# Reading a Helical Binder Against a Bacterial Deacylase

The target is Cys-tRNA(Pro)/Cys-tRNA(Cys) deacylase from Bacillota, an enzyme that removes cysteine wrongly loaded onto tRNA(Pro). The binder is a 64-residue minibinder.

Target sequence: MNKTNALRELDFNHIVYTPYEYDESIVDGVGVAKALGEDPDSVFKSIVCVNEKKEHFIFEVPVAHSIDLKKAAHYTNSKWVELIPYKELLPLTGYIHGGCSPIGLKKAMPVYIDETALLFDKIYISGGKRGLQVCLSPKDLVAFLKAQVKDIVLWKN

Starting binder sequence: EREEQKEMARLMELIDVLQARIRRRDGSGSGDDDDEDDRKKLEYLQRRLRRLMERMKEAEEEEN

This is the structural model for those sequences.
């Protein structure tokens, strides 16, 4: 019964959500969507990037699609962005791989959410640990995180 | 059902915005990479709309 930082933040701010547990050995996002029985386009993964100025950003994209790093650089006014090294995730965010959430980050950073999130009344994001997803309104999430909604998916290829 | 209608409305709005962007780019002759990405996105949105419309039609037929 251990609450993650993500769940604590949601509870403290009175954000409506539903937690869903799944087999924590499933680490690929499409596999998570299948385990939940949900549309993969409504399940989002968190990708933490760093730019040339050592500024960090977190991007929420559908699990079945890839982040477009050129779009991400454009919207963050960066020359380039790249995914942070694997070992830097935990000390920076407080989350491990497969359990990273944009909610309750140890170090605050700008949040970007792909615009297709707004197609749905509810979306799924990590609840802050492997085996935990939270289902919530994308509008509530955007408002809560003061997130920017942009097209950040690589649609070609 | 009401959720599906909301998704359909949002899909149509995104498609309209994207089609307008593509038309502006065709008139200006701008970059090929942006054009391909926009067309692939349009393909995705249109495919999703078609599947949604089929699902809604099937539900209506089963009701009748």

The target's site combines helix residues (D41, K71, E115, L118, L119) with loop residues (D39, H65, D68, F120, D121, D151, V153, L154, W155, K156). It therefore offers acidic patches, two lysines and some greasy or aromatic surface.

The binder meets it with two helices. On helix 1, R10, L11 and L14 lie against the target's L119, and E3 sits near D121. On helix 2, D33, E36, D37, K40, K41, Y44 and R48 run along a stretch that includes K156, W155, K71, D41 and D39.

Every structure here is a computer model, and every verdict on binding is a calculation, not a laboratory result. Each step applies one or more swaps to the template, the best-ranked design so far, and compares the result with it.

## Step 1: E36Y, D37F and K40T

What happens when three neighbors on helix 2 change together, two acids becoming aromatic and a lysine becoming a short polar threonine?

The triple ranks far lower, and the template stays as it was. In the template, E36 lies on the target's K156, and K40 covers W155 and K156. D37 pairs with K71 and hydrogen-bonds to the backbone of W155 and K156. The model gives no reliable placement for the new side chains. F37 cannot form a charge pair with K71, which may contribute, but the three swaps cannot be separated.

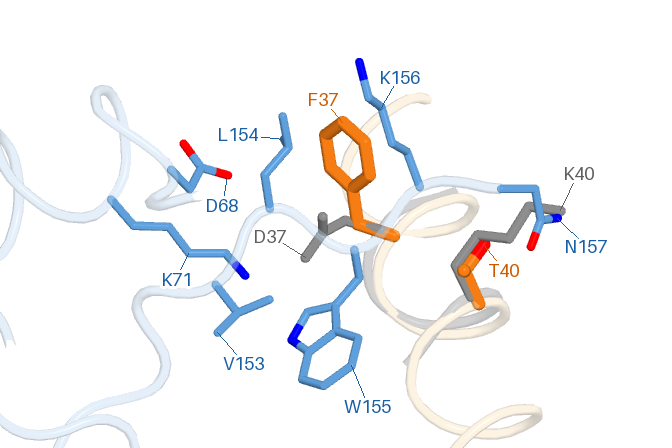
Close-up of D37F and K40T, old side chains gray and new ones orange, with target residues D68, K71, V153, L154, W155, K156 and N157 in blue. These views use one predicted model apiece and draw its polar contacts as dashes; some don't hold up in repeat predictions, and the text doesn't count them.

## Step 2: K6F

K6 sits on helix 1, only grazing the target's D121. Does a large aromatic ring do more there?

The swap ranks about level with the template, which is kept. F6 does gain contact, resting on L119, F120 and D121, and R10 is no longer close to the like-charged K139. One possible reading is that the added greasy contact is offset by the loss of a positive charge near D121.

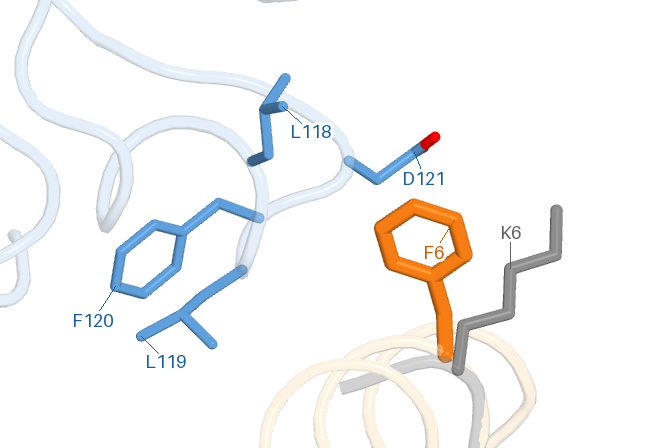
Close-up of K6F beside target residues L118, L119, F120 and D121.

## Step 3: E36Y, K40I and Y44L

This time D37 is untouched, while E36, K40 and Y44, all on helix 2, become tyrosine, isoleucine and leucine. Does the helix keep its hold?

By the model, this version is much less likely to bind, and the template does not change. Y44 had hydrogen-bonded to the target's D41 and touched H65 and W155, while E36 and K40 covered K156 and, for K40, W155 as well. None of the replacements has a dependable modelled position. The swaps remove two charges and an aromatic ring, but the result cannot show which loss matters.

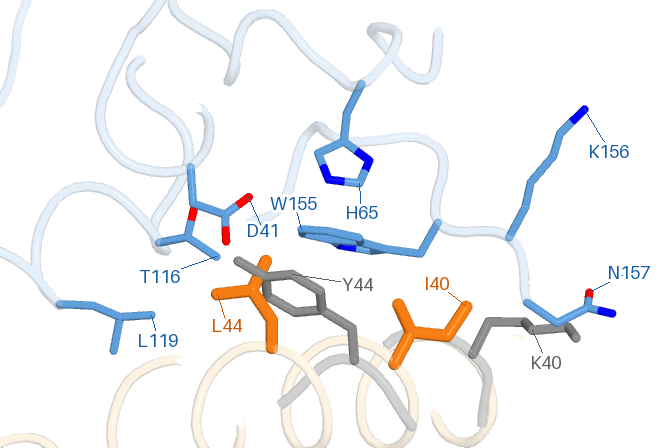
Close-up of Y44L and K40I beside target residues D41, H65, T116, L119, W155, K156 and N157.

## Step 4: R10M, D33W and K41N

Here three charged residues become uncharged: R10 on helix 1, and D33 and K41 on helix 2. Can the interface spare them all at once?

The prediction is a large loss, so the template stands. R10 had hydrogen-bonded to the backbone of the target's L118, D33 had paired with K156, and K41 had paired with both E115 and D151. The modelled pose of the variant is too uncertain to read contacts from. Losing several charge pairs together is a plausible cause, though no single swap can be blamed.

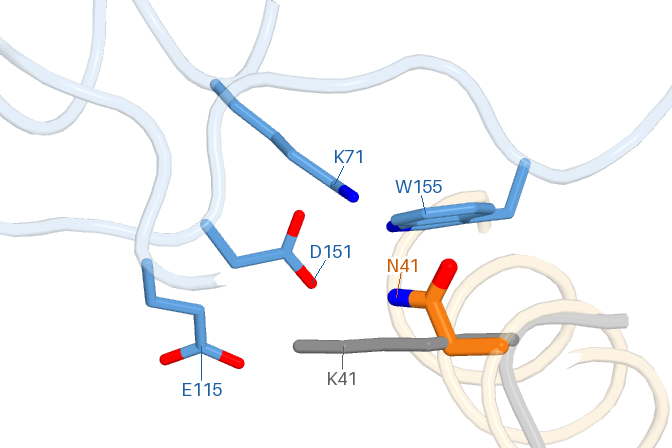
Close-up of K41N, with the variant laid onto the earlier design's pose, beside target residues K71, E115, D151 and W155.

## Step 5: D37T

D37 now changes alone, to a threonine that is similar in size but uncharged. How much does its charge contribute?

The single swap ranks lower, and the template is retained. T37 keeps a hydrogen bond to the backbone of the target's W155 but loses the salt bridge with K71. Nearby, D33 loses its pairing with K156 and E36 its contact there, while R21 gains a salt bridge with D151. The likely reason is the missing negative charge opposite K71, even though D37 also sits near the like-charged D68 and D151.

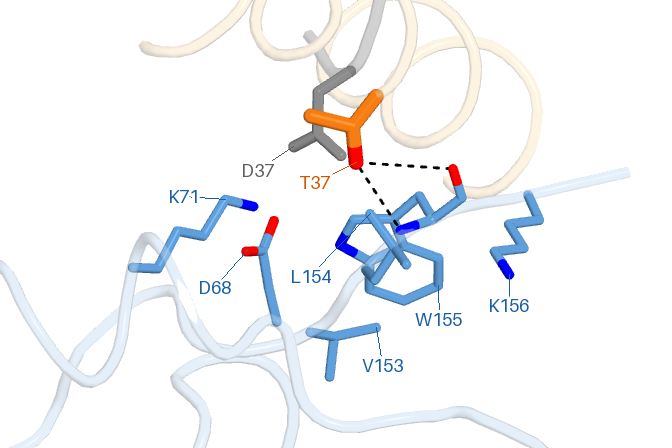
Close-up of D37T beside target residues D68, K71, V153, L154, W155 and K156.

## Step 6: D37E

If charge matters at position 37, is glutamate, with the same charge on a longer side chain, an acceptable stand-in for D37?

It ranks far lower, and the template remains in place. The model offers no trustworthy position for E37, so its contacts cannot be compared with D37's bond to K71 and its hydrogen bonds to the loop backbone. Since the charge is unchanged, the extra length is the probable culprit.

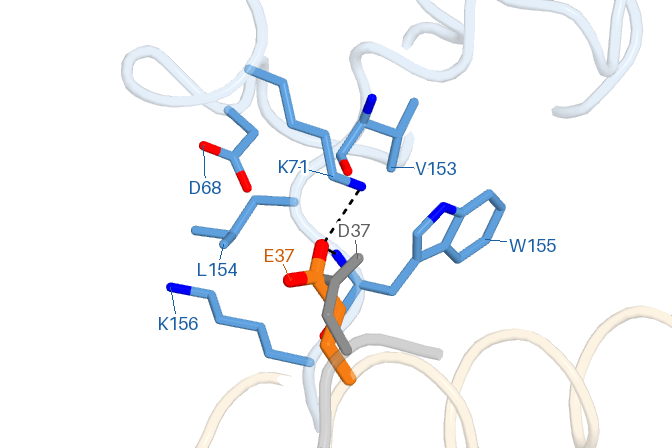
Close-up of D37E beside target residues D68, K71, V153, L154, W155 and K156.

## Step 7: R10M, Y44F and M53L

What if R10 becomes methionine, Y44 loses only its hydroxyl, and M53, which has no steady contact with the target, becomes leucine?

The combination comes out roughly even, and the template is not replaced. M10 still lies on the target's L119 but no longer hydrogen-bonds to the L118 backbone. F44 loses the hydrogen bond to D41 yet still covers D41, H65 and W155. L14 drops its contact with L119. Perhaps the greasy contacts that remain are enough to hold the ranking, although opposing effects could also be canceling out.

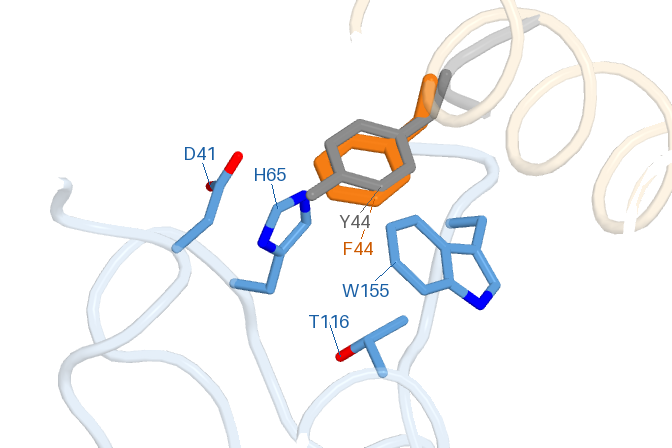
Close-up of Y44F beside target residues D41, H65, T116 and W155.

## Step 8: L14M

L14 rests on the target's L119 from helix 1. Does methionine, also greasy but longer and unbranched, suit the spot?

Yes: this is a predicted gain, and the design with M14 becomes the template. M14 keeps L119 and also reaches E115, while R10 now forms a salt bridge with D121. As this is a lone swap, the gain belongs to it, probably through wider contact, with the new R10 pairing as a possible helper.

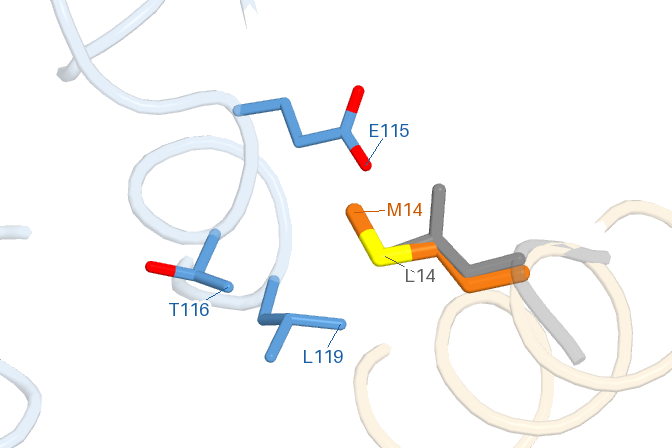
Close-up of L14M beside target residues E115, T116 and L119.

## Step 9: E3A, K6R and Y44F

Two swaps fall near the target's D121: E3 becomes a small neutral alanine and K6 becomes arginine. The third takes the hydroxyl from Y44. What do they do together?

The trio ranks higher and is carried forward as the template. E3 had placed a negative charge near the negative D121, and A3 removes it. R6 forms a salt bridge with D121, where K6 made little contact. F44 gives up the hydrogen bond to D41 but keeps its contacts with D41, H65 and W155, and E7 now touches F120. Better charge matching around D121 is a reasonable explanation, but the swaps were not tested apart.

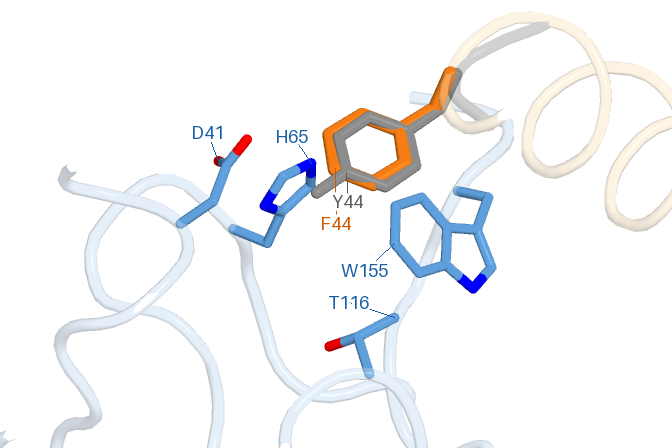
Close-up of Y44F beside target residues D41, H65, T116 and W155.

## Step 10: D16A

D16 is on helix 1 but has no steady contact with the target. Does removing its charge matter?

The ranking hardly moves, and the template is unchanged. A16 has no steady contact either, which fits a position that plays little direct part in the interface.

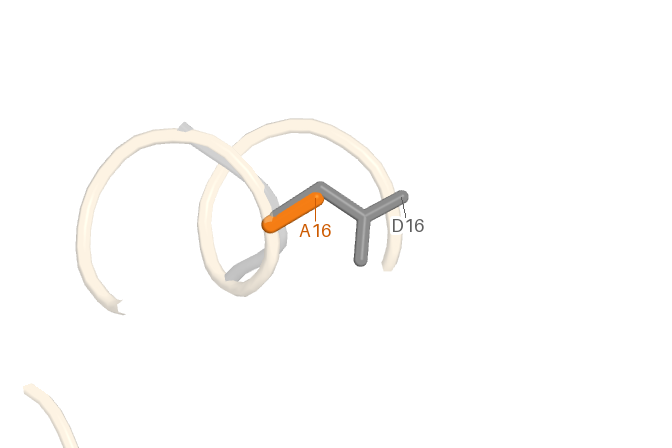
Close-up of D16A, with no target residue close enough to be drawn.

## Step 11: R6N, E36Q and R48H

Three charged side chains give way to asparagine, glutamine and histidine. Can polar character alone stand in for them?

The model rates this far less likely to bind, and the template is kept. N6 loses the salt bridge with the target's D121, and Q36 only brushes K156. H48 still touches F120 but gives up R48's pairing with D39 and D41. R51 picks up a salt bridge with D39, evidently not enough to compensate. Weaker charge pairing is the likely theme, with the blame shared among three swaps.

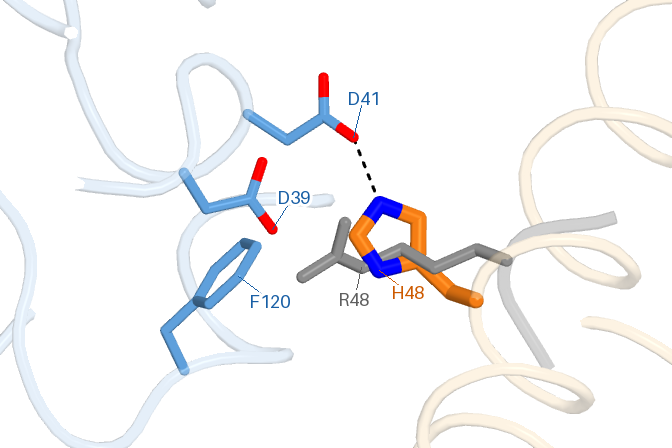
Close-up of R48H beside target residues D39, D41 and F120.

## Step 12: R47N

R47 neighbors R48 on helix 2 but makes no steady contact with the target. Is its charge needed?

The swap leaves the prediction about where it was, so the template carries on. N47 makes no steady contact either, and the contacts offer nothing more to explain.

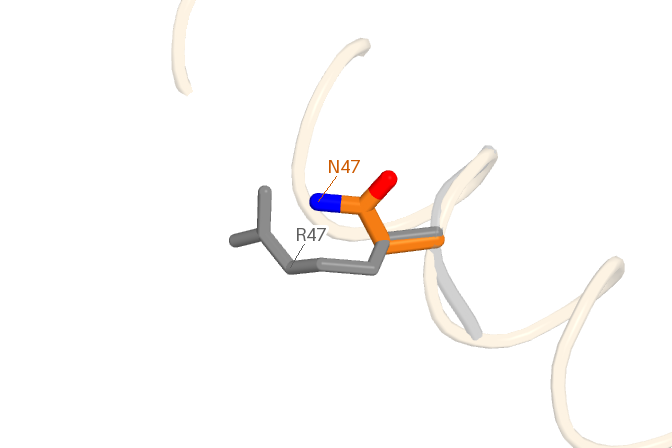
Close-up of R47N, with no target residue close enough to be drawn.

## Step 13: R10M, E36L and R48H

R10 and E36 become greasy, and R48 becomes histidine. Do new contacts make up for the lost charges?

This set ranks lower, and the template holds. M10 rests on the target's L118 and L119 but loses R10's salt bridge with D121 and its hydrogen bond to the L119 backbone. L36 still covers K156. H48 hydrogen-bonds to D41 without R48's salt bridges, while R51 gains pairings with D39 and D41. The lost charge pairs may outweigh those gains, but the swaps remain entangled.

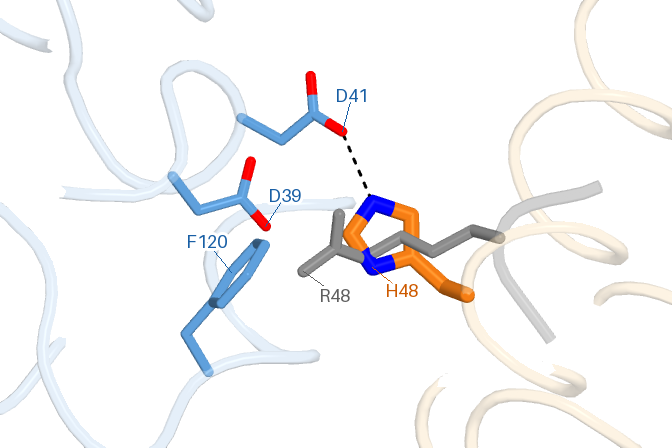
Close-up of R48H beside target residues D39, D41 and F120.

## Step 14: I22V

I22, at a helix 1 position without steady target contact, becomes the slightly smaller valine. Does the model notice?

Barely, if at all: the two designs rank about the same, and the template stays. V22 makes no steady contact, and the change in size is small.

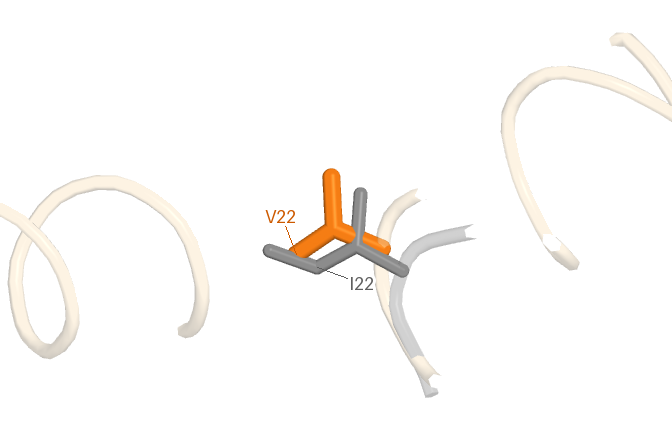
Close-up of I22V, with no target residue close enough to be drawn.

## Step 15: R51K

R51 has no steady contact in the template. Does lysine, which keeps the positive charge, alter anything?

There is no clear predicted change, and the template is retained. K51 also lacks steady contact, and the charge is preserved.

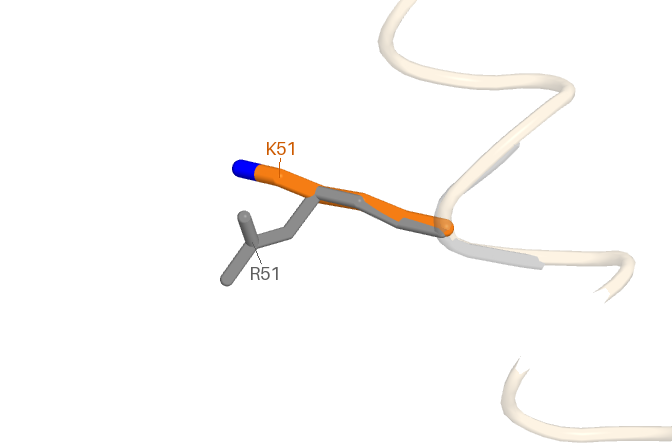
Close-up of R51K, with no target residue close enough to be drawn.

## Step 16: F44V

F44 covers the target's D41, H65 and W155. Can the much smaller valine replace the ring?

It ranks on a par with the template, which is not replaced. V44 touches only W155, so contact shrinks without a clear predicted penalty. Valine is still greasy, which may be sufficient here.

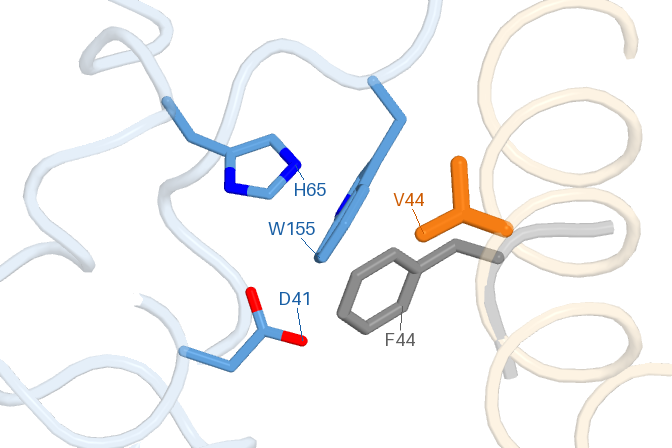
Close-up of F44V beside target residues D41, H65 and W155.

## Step 17: D33P

D33 pairs with the target's K156. What follows when it becomes proline, which has no charge?

The outcome is a near tie, and the template remains. P33 only skims K156, so the salt bridge is gone, yet the model registers no clear loss. This pairing may add little on its own.

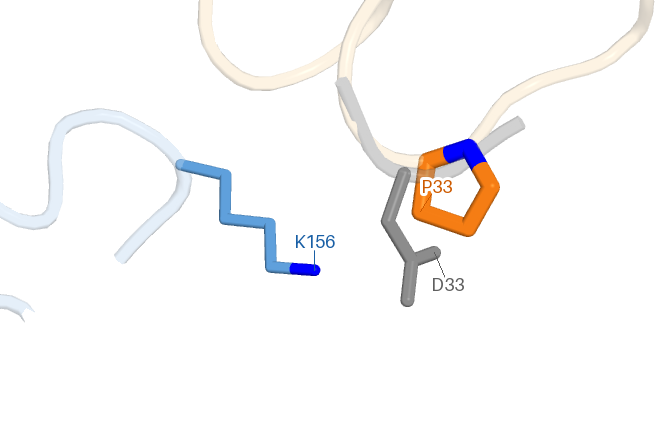
Close-up of D33P beside target residue K156.

## Step 18: E36W

E36 lies against the target's K156. Does a broad aromatic ring serve better than an acid?

The model sees little difference, and the template is kept. W36 still covers K156, so one form of contact appears to replace the other.

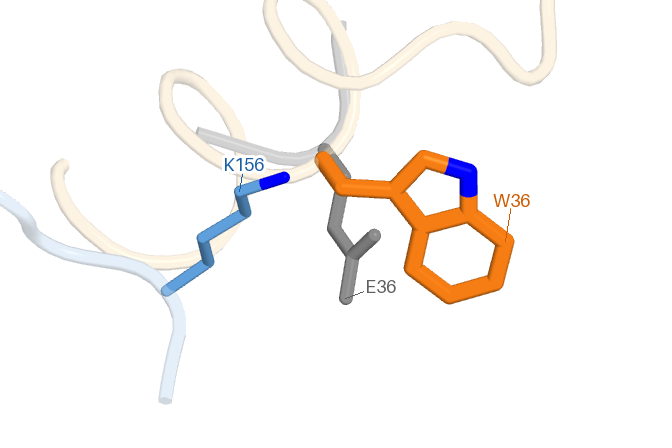
Close-up of E36W beside target residue K156.

## What this target wants

The best design is the template from step 9, carrying E3A, K6R, L14M and Y44F. It ranks far above the starting binder, and its modelled interface is confident.

Final binder sequence: ERAEQREMARLMEMIDVLQARIRRRDGSGSGDDDDEDDRKKLEFLQRRLRRLMERMKEAEEEEN

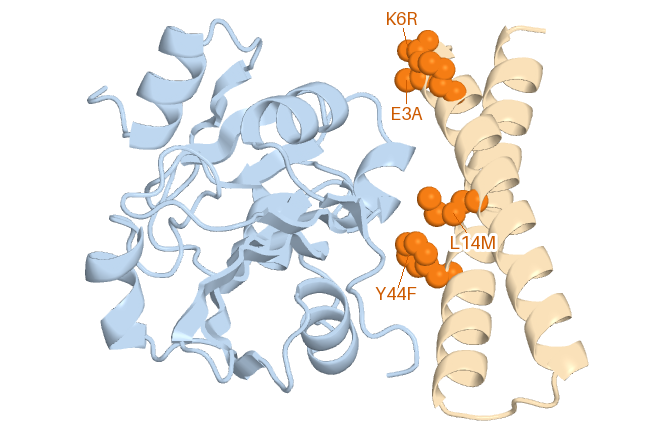
The whole final complex, target pale blue and binder pale orange, with the side chains that differ from the start as orange spheres.

The clearest lesson concerns position 37. The predictions favor aspartate there, facing the target's K71 and the backbone of W155 and K156: threonine ranks lower and glutamate far lower, each tested alone. Both charge and length seem to count.

On helix 1, a flexible greasy side chain at position 14 is favored against L119 and E115. Near D121, the predictions lean toward positive charge at position 6 and away from negative charge at position 3, though that evidence comes from combined swaps. R10 adds charge pairing and backbone contact, but methionine there appears in both level and losing sets, so its own value is unsettled.

On helix 2, K41 and R48 face acidic residues. Keeping them positive is the cautious choice, since their neutral or histidine replacements occur only in losing combinations. K40 also appears only in losing sets when changed, so its role is less certain. Position 44 needs no hydroxyl and accepts phenylalanine or valine. Positions 33 and 36 tolerate at least one uncharged replacement each when changed alone.

What to avoid, then, is altering D37, placing negative charge beside D121, or stripping several charged contacts at once. Swaps at positions without steady target contact, such as 16, 22, 47 and 51, are expected to change little.